# Reading a nanobody interface on Immunity protein 53, one mutation at a time

Target, Immunity protein 53 from Paenibacillus (possibly one domain of it): MYSYEEFIEDLNLGHEVEFDLNDFHFLISYNEDGWYCVKQNEEVQLRYNSVEQLISKSKIEGKTIKELWNHIIVTSIF

Starting nanobody, the first baseline, numbered sequentially along the chain: QVQLVESGGGLVQAEGSLRLSCLVSGDISDNYDVGWYRQAPGKQREFVARIDGSGDIEYADSVRGRFTISKDNSKKTLYLQMGSLQPEDTAVYYCRLVSRGFYWGQGTQVTVSS

Predicted complex (target, then binder):
């Protein structure tokens, strides 16, 4: 029941999100340098100035989070 | 492999103080984010305080002015100095590291009695 639109709203409110995709675990978070999406056990690759830029530009194996949404399971919201 | 171990929790009376420690072991990058989160019974885990890789610090509004985050890079230890504690600060406190991946500690219980 947790929708993509609710996910975007939570990020815009400043919440952090953990999710699973294909047996891998990810974190969406931010700091003073920007927003990022990081896979467990990998370095943060890129940071973005906004949630909108993160969502439109961040790719997991060549696809955006929106494109992958039906395969993403949100595990925690902070 | 990276491990985080929290310590310093316990029972304290309202208006009291505690200092939490988080010992980081393993191979981490020089540029990392580290912070404290907490989870009260029946509630979602929430952000408390964070130091980013450039040294910038952020606090949740509920703890600003009462808690102080710091780190000692030579000891690979993150600290949370908690003052003016209230019963609503009762929670399990977790440290989190974002470096080559992200990692959580096991948590340390803080209980503030009235």
């Amino acid at each position: 029941m947790y929708s993509y639109e609710e996910f975007i709203e939570d990020l815009n409110l400043g919440h952090e999100v953990e999710f699973d995709l294909n047996d891998f675990h990810f974190l969406i978070s931010y700091n003073e340098d920007g927003w990022y999406c990081v896979k467990q056990n990998e370095e943060v690759q890129l940071r973005y100035n906004s949630v909108e830029q993160l969502i439109s530009k961040s790719k997991i194996e060549g696809k955006t989070i929106k494109e992958l949404w039906n395969h993403i399971i949100v595990t925690s919201i902070f | 492999q990276v491990q985080l171990v929290e310590s310093g929790g316990g029972l304290v009376q309202a208006e009291g103080s505690l200092r939490l420690s988080c010992l980081v072991s393993g191979d981490i990058s020089d540029n990392y984010d580290v912070g404290w989160y907490r989870q009260a019974p029946g509630k979602q885990r929430e952000f408390v305080a964070r130091i980013d890789g450039s040294g910038d610090i952020e606090y949740a509004d509920s703890v600003r002015g009462r808690f102080t985050i710091s780190k000692d890079n030579s000891k690979k230890t993150l600290y949370l100095q908690m003052g003016s504690l209230q019963p609503e600060d009762t929670a399990v406190y977790y440290c989190r590291l974002v470096s080559r991946g992200f990692y959580w500690g096991q948590g340390t219980q803080v209980t503030v009695s009235s």

Every structure and every binding outcome below comes from a structure prediction model; none was measured in a laboratory.

## Candidate 1

Tell me what p.Arg50Leu plus p.Asp52Tyr, both in CDR2, does to predicted affinity for the target.

Prediction: Lowers it, by a large margin. The baseline stays as it is.

In the baseline, binder Arg50 forms a salt bridge with target Glu16, while binder Asp52 packs against target Asn31. With both mutations, the model no longer settles on a reliable binding pose, so the new contacts can't be read. Leucine carries no charge, so loss of the salt bridge probably contributes. The pair doesn't show how much Tyr52 matters.

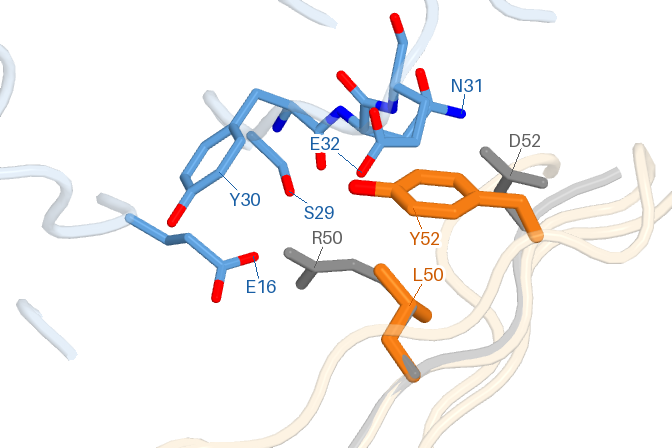
Close-up of p.Arg50Leu and p.Asp52Tyr laid onto the earlier design's pose, with the old side chains gray, the new ones orange and target residues, including Glu16 and Asn31, blue. Here and below, any dashes link polar atoms that lie close in one sampled model; the text counts only contacts that most of the models share.

## Candidate 2

True or false: p.Arg96Tyr with p.Gly101Asn, both in CDR3, makes the binder a weaker predicted binder of the target.

Prediction: True, it becomes much weaker. Neither mutation is carried forward.

Binder Arg96 starts with a salt bridge to target Glu16, and binder Gly101 pairs backbone to backbone with target Glu42. Neither contact can be traced in the candidate, because its predicted placement is too uncertain. Tyrosine can't replace arginine's positive charge, which plausibly hurts beside an acidic residue. The separate effect of Asn101 remains unknown.

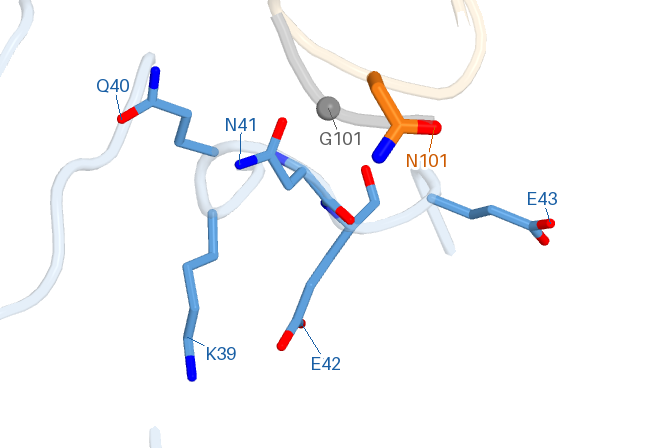
Close-up of p.Gly101Asn, with target residues Lys39 to Glu43 drawn.

## Candidate 3

Does the p.Asp33Asn, p.Phe102Tyr variant, changed in CDR1 and CDR3, still hold onto the target as well as before in the model?

Prediction: No, it holds on far less well. The baseline is unchanged.

Binder Asp33 hydrogen-bonds to target Asn31 and packs against it. Binder Phe102 covers a broad patch of the target: His25, Phe26, Leu27, Val38, Lys39 and Gln40. The candidate gives no dependable pose in which to follow either residue. Asparagine removes a negative charge and tyrosine adds a polar hydroxyl, but the contacts don't reveal which change is responsible.

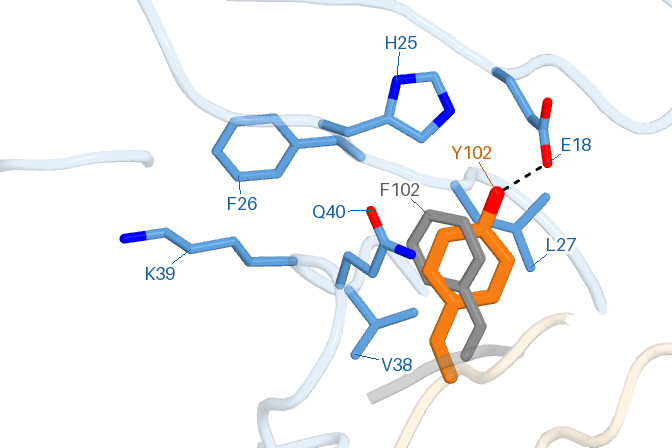
Close-up of p.Phe102Tyr, with target residues including His25, Phe26, Leu27 and Gln40 drawn.

## Candidate 4

What is the net effect on predicted binding when the baseline is altered to give the p.Asp56Ala, p.Phe102Tyr variant, changed in CDR2 and CDR3?

Prediction: A net gain in binding, and a clear one. This candidate becomes the baseline, so Ala56 and Tyr102 are carried forward.

Binder Asp56 sat close to target Glu32, two like charges together; Ala56 still packs there without the charge. Tyr102 keeps most of Phe102's contacts, loses the one with target Val38, and adds a hydrogen bond to the backbone of target Phe26. Elsewhere, binder Ser54 gains a hydrogen bond to Glu32, and binder Glu58 gains one to target Tyr30. Relief of charge repulsion is a likely contributor, though the mutations aren't separated.

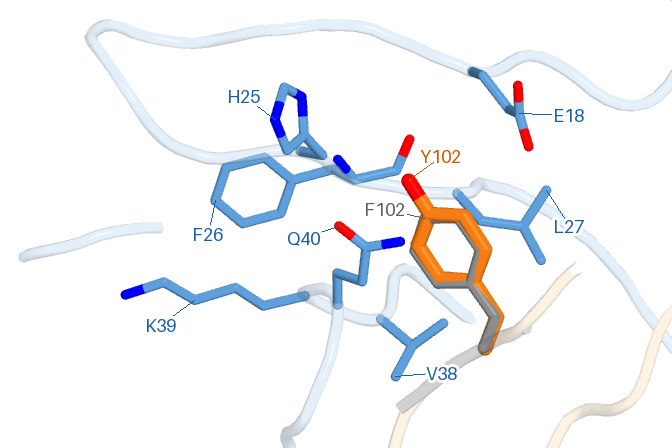
Close-up of p.Phe102Tyr, with target residues including His25, Phe26, Leu27 and Lys39 drawn.

## Candidate 5

Could I trouble you to assess whether p.Arg100Tyr with p.Tyr103Asp, both in CDR3, turns this binder into a better or a worse predicted binder?

Prediction: A much worse binder. The baseline keeps Arg100 and Tyr103.

Binder Arg100 packs against target Glu43, whereas binder Tyr103 makes only slight contact with target Asn41. After the change, the model can't place the binder with confidence. Arginine's positive charge suits an acidic neighbor, and tyrosine lacks it, so that loss may matter. Asp103 could also contribute; this pair can't tell the two apart.

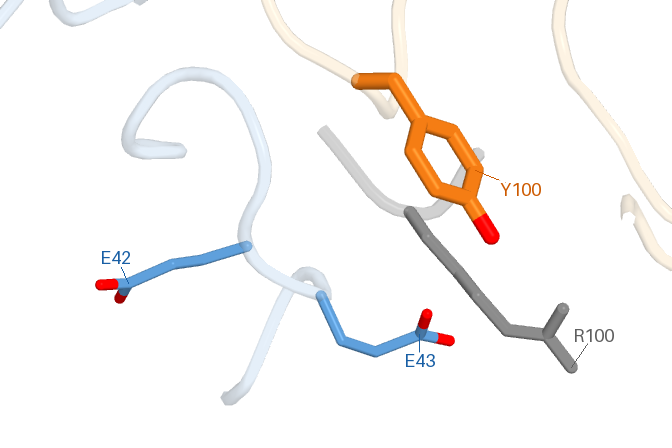
Close-up of p.Arg100Tyr laid onto the earlier design's pose, with target residues Glu42 and Glu43 drawn.

## Candidate 6

Tell me what p.Ser54Thr in CDR2 plus p.Arg96Lys in CDR3 does to predicted affinity for the target.

Prediction: Lowers it, clearly but not drastically. The baseline stands.

Binder Ser54 hydrogen-bonds to target Glu32. Thr54 loses that bond and only grazes Glu32 and Asp33 of the target. Lys96 preserves the salt bridge to target Glu16, as expected from its positive charge. Binder Glu58 also loses its hydrogen bond to target Tyr30. The lost hydrogen bonds may explain the decline, but Lys96 can't be cleared of blame.

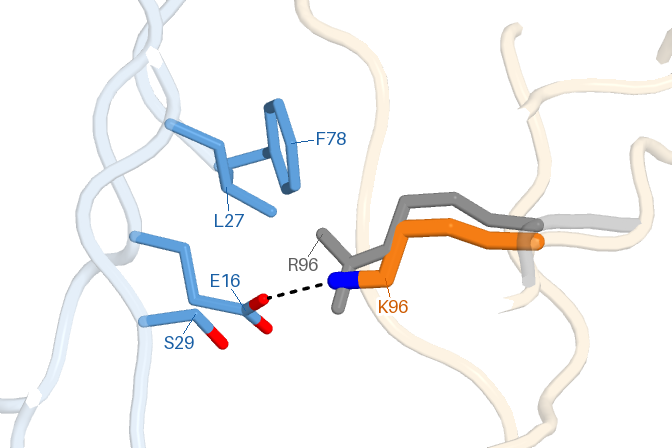
Close-up of p.Arg96Lys, with target residues Glu16, Leu27, Ser29 and Phe78 drawn.

## Candidate 7

True or false: p.Asp33Val in CDR1 with p.Ser99His in CDR3 makes the binder a weaker predicted binder of the target.

Prediction: True, it becomes far weaker. Both mutations are dropped.

In the baseline, Asp33 of the binder hydrogen-bonds to and packs against target Asn31. Binder Ser99 has no steady target contact. The candidate's pose is too unsure to show what replaces them. Valine's side chain can't form a hydrogen bond, so a polar contact is probably lost at position 33. What His99 does is unclear.

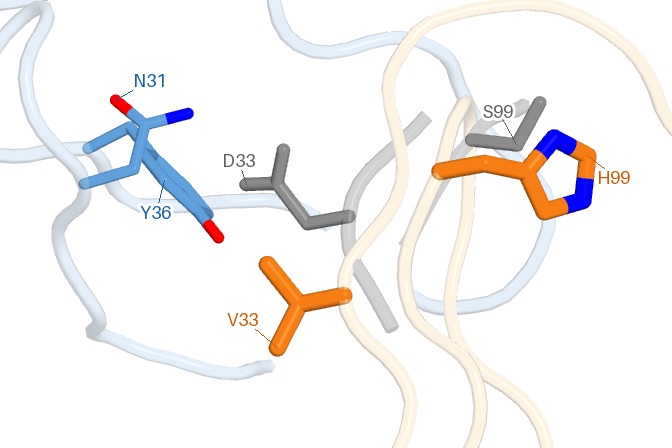
Close-up of p.Asp33Val and p.Ser99His, with target residues Asn31 and Tyr36 drawn.

## Candidate 8

Does the p.Gly101Asp, p.Tyr103Phe variant, with both changes in CDR3, still hold onto the target as well as before in the model?

Prediction: No, its hold is far poorer. The baseline remains in place.

Binder Gly101 meets target Glu42 through a backbone-to-backbone hydrogen bond. Binder Tyr103 lies at the edge of the contact, just reaching target Asn41. No trustworthy pose emerges for the double mutant. Asp101 introduces a side chain where glycine has none, which may disturb this close backbone pairing. Phe103 loses a hydroxyl, but its own effect can't be isolated.

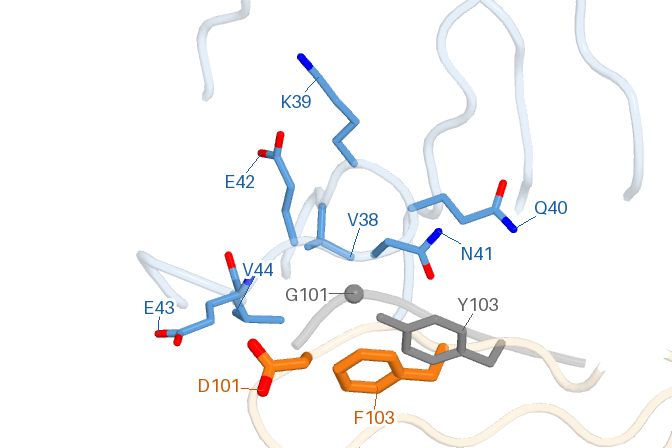
Close-up of p.Gly101Asp and p.Tyr103Phe, with target residues Val38 to Val44 drawn.

## Candidate 9

What is the net effect on predicted binding when the baseline is altered to give the p.Ser99Asn, p.Tyr102Arg variant, changed twice in CDR3?

Prediction: A net loss in binding, and a large one. Ser99 and Tyr102 stay.

Binder Tyr102 packs against His25, Phe26, Leu27, Lys39 and Gln40 of the target and hydrogen-bonds to the backbone of Phe26. Binder Ser99 touches nothing steadily. The model offers no firm pose for the replacement pair. Arginine is charged and not aromatic, so it is probably a poor substitute over target Phe26 and Leu27, though Asn99 came with it.

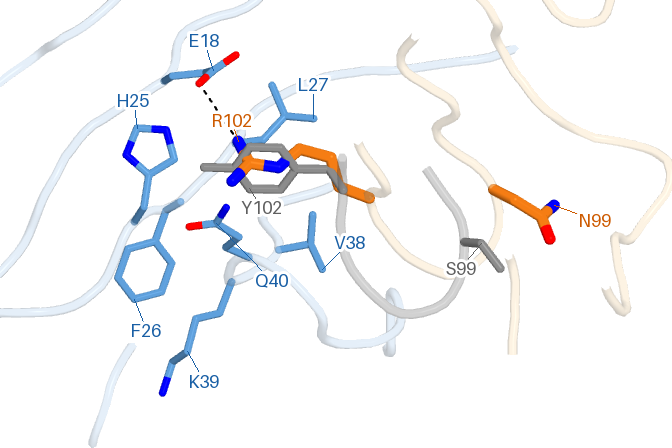
Close-up of p.Tyr102Arg and p.Ser99Asn, with target residues including His25, Phe26, Leu27 and Lys39 drawn.

## Candidate 10

Could I trouble you to assess whether p.Asp33Ala in CDR1 with p.Tyr102Ala in CDR3 turns this binder into a better or a worse predicted binder?

Prediction: A much worse binder. The baseline is retained.

Two contact residues are cut back together: binder Asp33, which bonds to target Asn31, and binder Tyr102, which spans the patch around target Phe26 and Leu27. The resulting pose is unreliable. Alanine is small and nonpolar, so its side chain can supply neither the hydrogen bonds nor the broad aromatic surface. Both losses plausibly count, in unknown proportion.

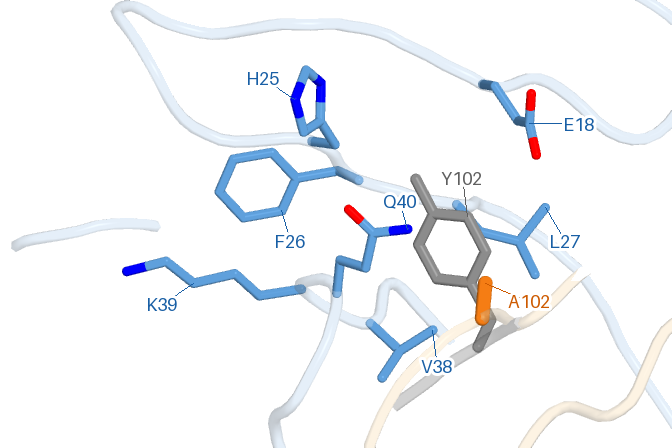
Close-up of p.Tyr102Ala laid onto the earlier design's pose, with target residues including His25, Phe26, Leu27 and Gln40 drawn.

## Candidate 11

Tell me what p.Asp33Ile in CDR1 plus p.Asp52Thr in CDR2 does to predicted affinity for the target.

Prediction: Lowers it greatly. The baseline keeps both aspartates.

Binder Asp33 hydrogen-bonds to target Asn31. Binder Asp52 packs against that same residue and hydrogen-bonds to the backbone of target Glu32, although its negative charge also lies near Glu32's. The candidate has no settled pose to compare. Isoleucine can't replace Asp33's side-chain hydrogen bond, a likely cost. Whether Thr52 helps or harms is hidden by the pairing.

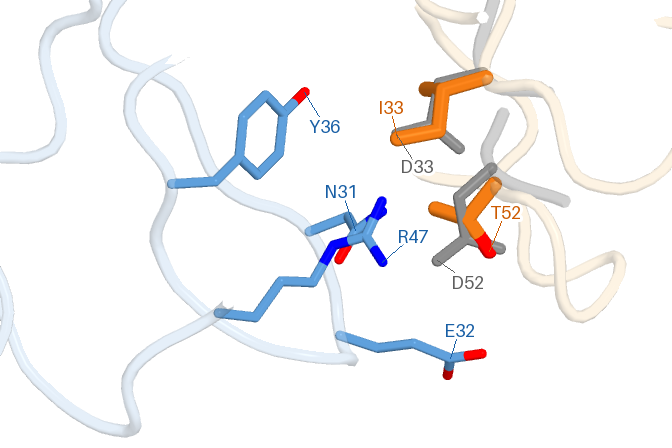
Close-up of p.Asp33Ile and p.Asp52Thr, with target residues Asn31, Glu32, Tyr36 and Arg47 drawn.

## Candidate 12

True or false: p.Asp33Asn in CDR1 with p.Ser99Asn in CDR3 makes the binder a weaker predicted binder of the target.

Prediction: True, it becomes weaker, by a clear but not extreme amount. The baseline holds.

Asn33 exchanges the contacts with target Asn31 for a hydrogen bond to target Tyr36. Asn99, like Ser99, has no steady contact. Binder Arg50 now packs on target Glu16, while binder Ala56 loses its packing on target Glu32. Asparagine stays polar but lacks aspartate's charge, which may be part of the cost. The mixed gains and losses don't fully explain the result.

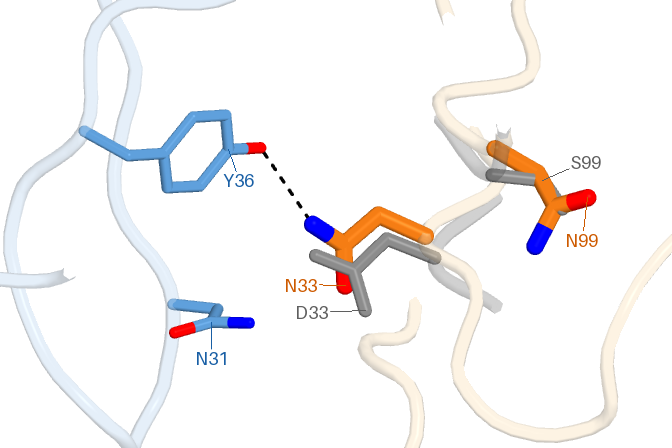
Close-up of p.Asp33Asn and p.Ser99Asn, with target residues Asn31 and Tyr36 drawn.

## Candidate 13

Does the p.Asp33Gly, p.Ser99Val variant, changed in CDR1 and CDR3, still hold onto the target as well as before in the model?

Prediction: No, it holds on far less well. Neither mutation is kept.

Glycine removes the whole side chain with which binder Asp33 reaches target Asn31. Val99 replaces a small polar residue that has no steady target contact. The binding pose becomes uncertain, so the new arrangement can't be described. Loss of the Asp33 hydrogen bond is a reasonable partial explanation; any effect of Val99 is unresolved.

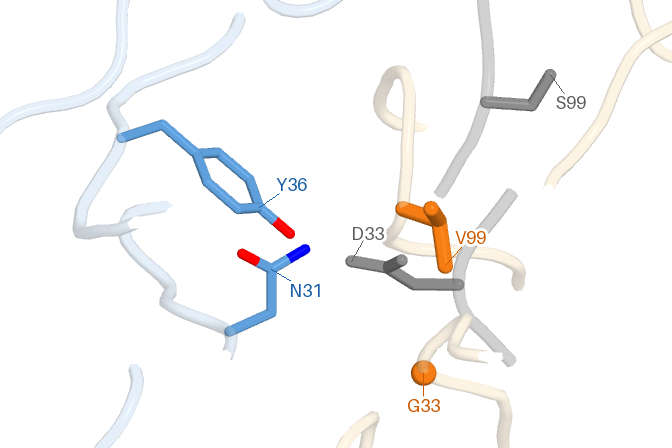
Close-up of p.Asp33Gly and p.Ser99Val, with target residues Asn31 and Tyr36 drawn.

## Candidate 14

What is the net effect on predicted binding when the baseline is altered to give the p.Ser54Asp, p.Tyr102Ser variant, changed in CDR2 and CDR3?

Prediction: A net loss in binding, again large. The baseline goes on unchanged.

Binder Ser54 hydrogen-bonds to target Glu32, so Asp54 would bring a negative charge toward an acidic residue. Ser102 is far smaller than Tyr102 and has no aromatic ring to cover target His25, Phe26 and Leu27. No confident placement survives. Lost aromatic surface probably matters, but the added charge may too.

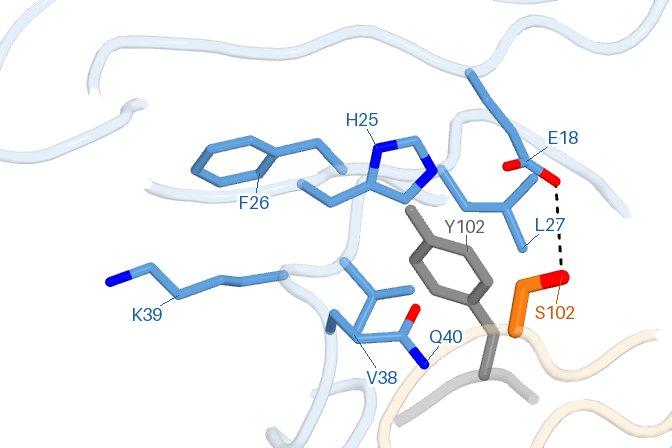
Close-up of p.Tyr102Ser, with target residues including His25, Phe26, Leu27 and Gln40 drawn.

## Candidate 15

Could I trouble you to assess whether p.Asp33Asn in CDR1 with p.Arg100Gly in CDR3 turns this binder into a better or a worse predicted binder?

Prediction: A much worse binder. The baseline retains Asp33 and Arg100.

Here the binder shifts on the target. Asn33 has no steady contact, and Gly100 swaps Arg100's packing on target Glu43 for a backbone-to-backbone hydrogen bond with target Val44. Binder Val98 gains packing on target Leu27, and Tyr102 on target Glu18. But framework Tyr37 loses its contacts with target Glu16, and framework Arg45 loses target Phe78. Those framework losses likely outweigh the gains.

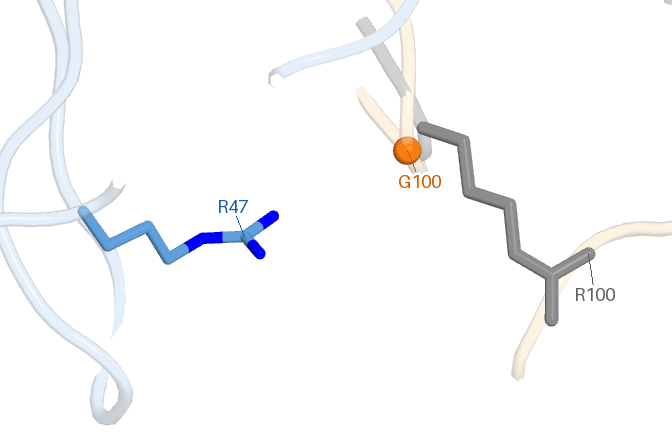
Close-up of p.Arg100Gly, with the old binder laid onto the new pose and target residue Arg47 drawn.

## Candidate 16

Tell me what p.Gly101Lys plus p.Tyr102Ala, neighbors in CDR3, does to predicted affinity for the target.

Prediction: Lowers it, by a large margin. The baseline keeps Gly101 and Tyr102.

Binder Gly101 pairs through its backbone with target Glu42, beside Tyr102's packing on the Phe26 and Leu27 patch. The model finds no reliable pose once both are altered. Ala102 gives up the aromatic ring, a probable cost. Lys101 adds a long side chain where there was none, but its share of the damage can't be measured here.

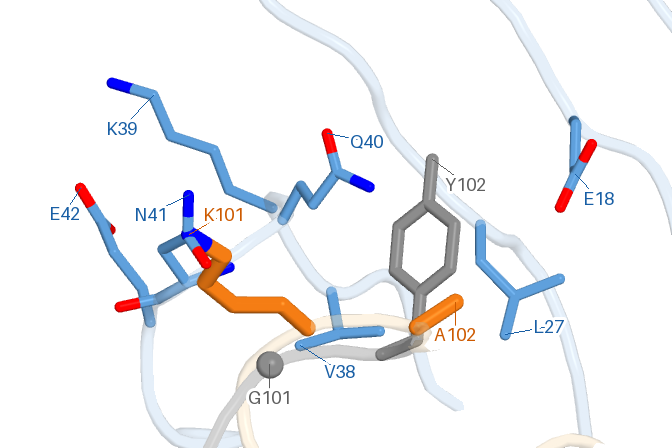
Close-up of p.Tyr102Ala and p.Gly101Lys laid onto the earlier design's pose, with target residues including Leu27, Lys39, Gln40 and Glu42 drawn.

## Candidate 17

True or false: p.Asn31Trp in CDR1 with p.Asp52Ser in CDR2 makes the binder a weaker predicted binder of the target.

Prediction: False, it becomes a much stronger binder. Trp31 and Ser52 join the baseline.

Ser52 still packs on target Asn31, but exchanges the hydrogen bond to Glu32's backbone for one to target Asp33. It also removes a negative charge from beside Glu32, a plausible benefit. Trp31 itself has no steady target contact. Its neighbor, binder Tyr32, gains packing on target Tyr36 and Val44 and a hydrogen bond to target Arg47. The hydrogen bonds from binder Ser54 to Glu32 and from Glu58 to Tyr30 disappear. The pair doesn't reveal which mutation drives the gain.

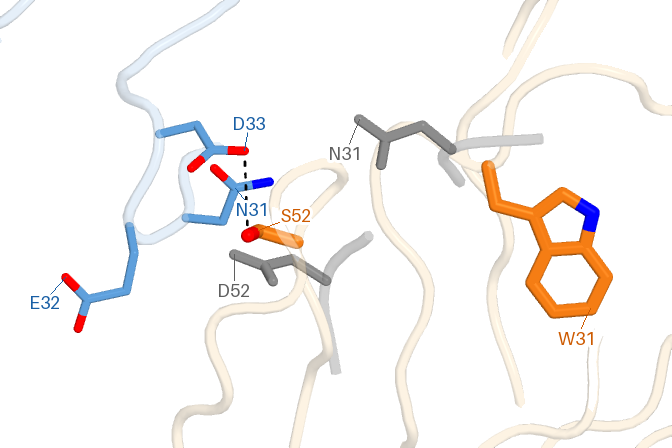
Close-up of p.Asp52Ser and p.Asn31Trp, with target residues Asn31, Glu32 and Asp33 drawn.

## The overall best design

The last baseline is the best overall, predicted to bind far better than the start. It combines p.Asn31Trp, p.Asp52Ser, p.Asp56Ala and p.Phe102Tyr.

Final nanobody: QVQLVESGGGLVQAEGSLRLSCLVSGDISDWYDVGWYRQAPGKQREFVARISGSGAIEYADSVRGRFTISKDNSKKTLYLQMGSLQPEDTAVYYCRLVSRGYYWGQGTQVTVSS

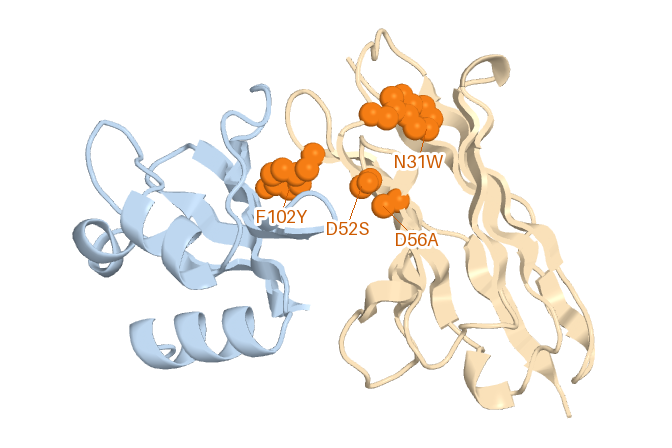
The whole final complex, with the target pale blue, the binder pale orange and the side chains that differ from the start shown as orange spheres.

## What this target wants from a binder

The predictions favor a large aromatic at binder position 102, over target Phe26 and Leu27. Tyrosine features in the best design; arginine, alanine and serine all accompany large losses, though always with a second mutation.

They favor keeping Asp33. Asparagine, valine, alanine, isoleucine and glycine all appear in weaker candidates, again never alone. Positive charge at positions 50 and 96 suits target Glu16. Lysine at 96 keeps the salt bridge, but its candidate is still weaker. Arg100 suits the acidic stretch at target Glu42 and Glu43, and Gly101 is best left alone for its backbone pairing.

Near target Glu32, the predictions favor fewer negative charges: Ala56 and Ser52 both arrive with gains. Tyrosine or threonine at 52 does not, so losing the charge alone is no guarantee. Ser54 also looks worth keeping.

Finally, positions with little direct contact still deserve care. Trp31 arrives with new contacts from neighboring Tyr32, while every candidate altered at Ser99 or Tyr103 is weaker, for reasons the contacts don't isolate.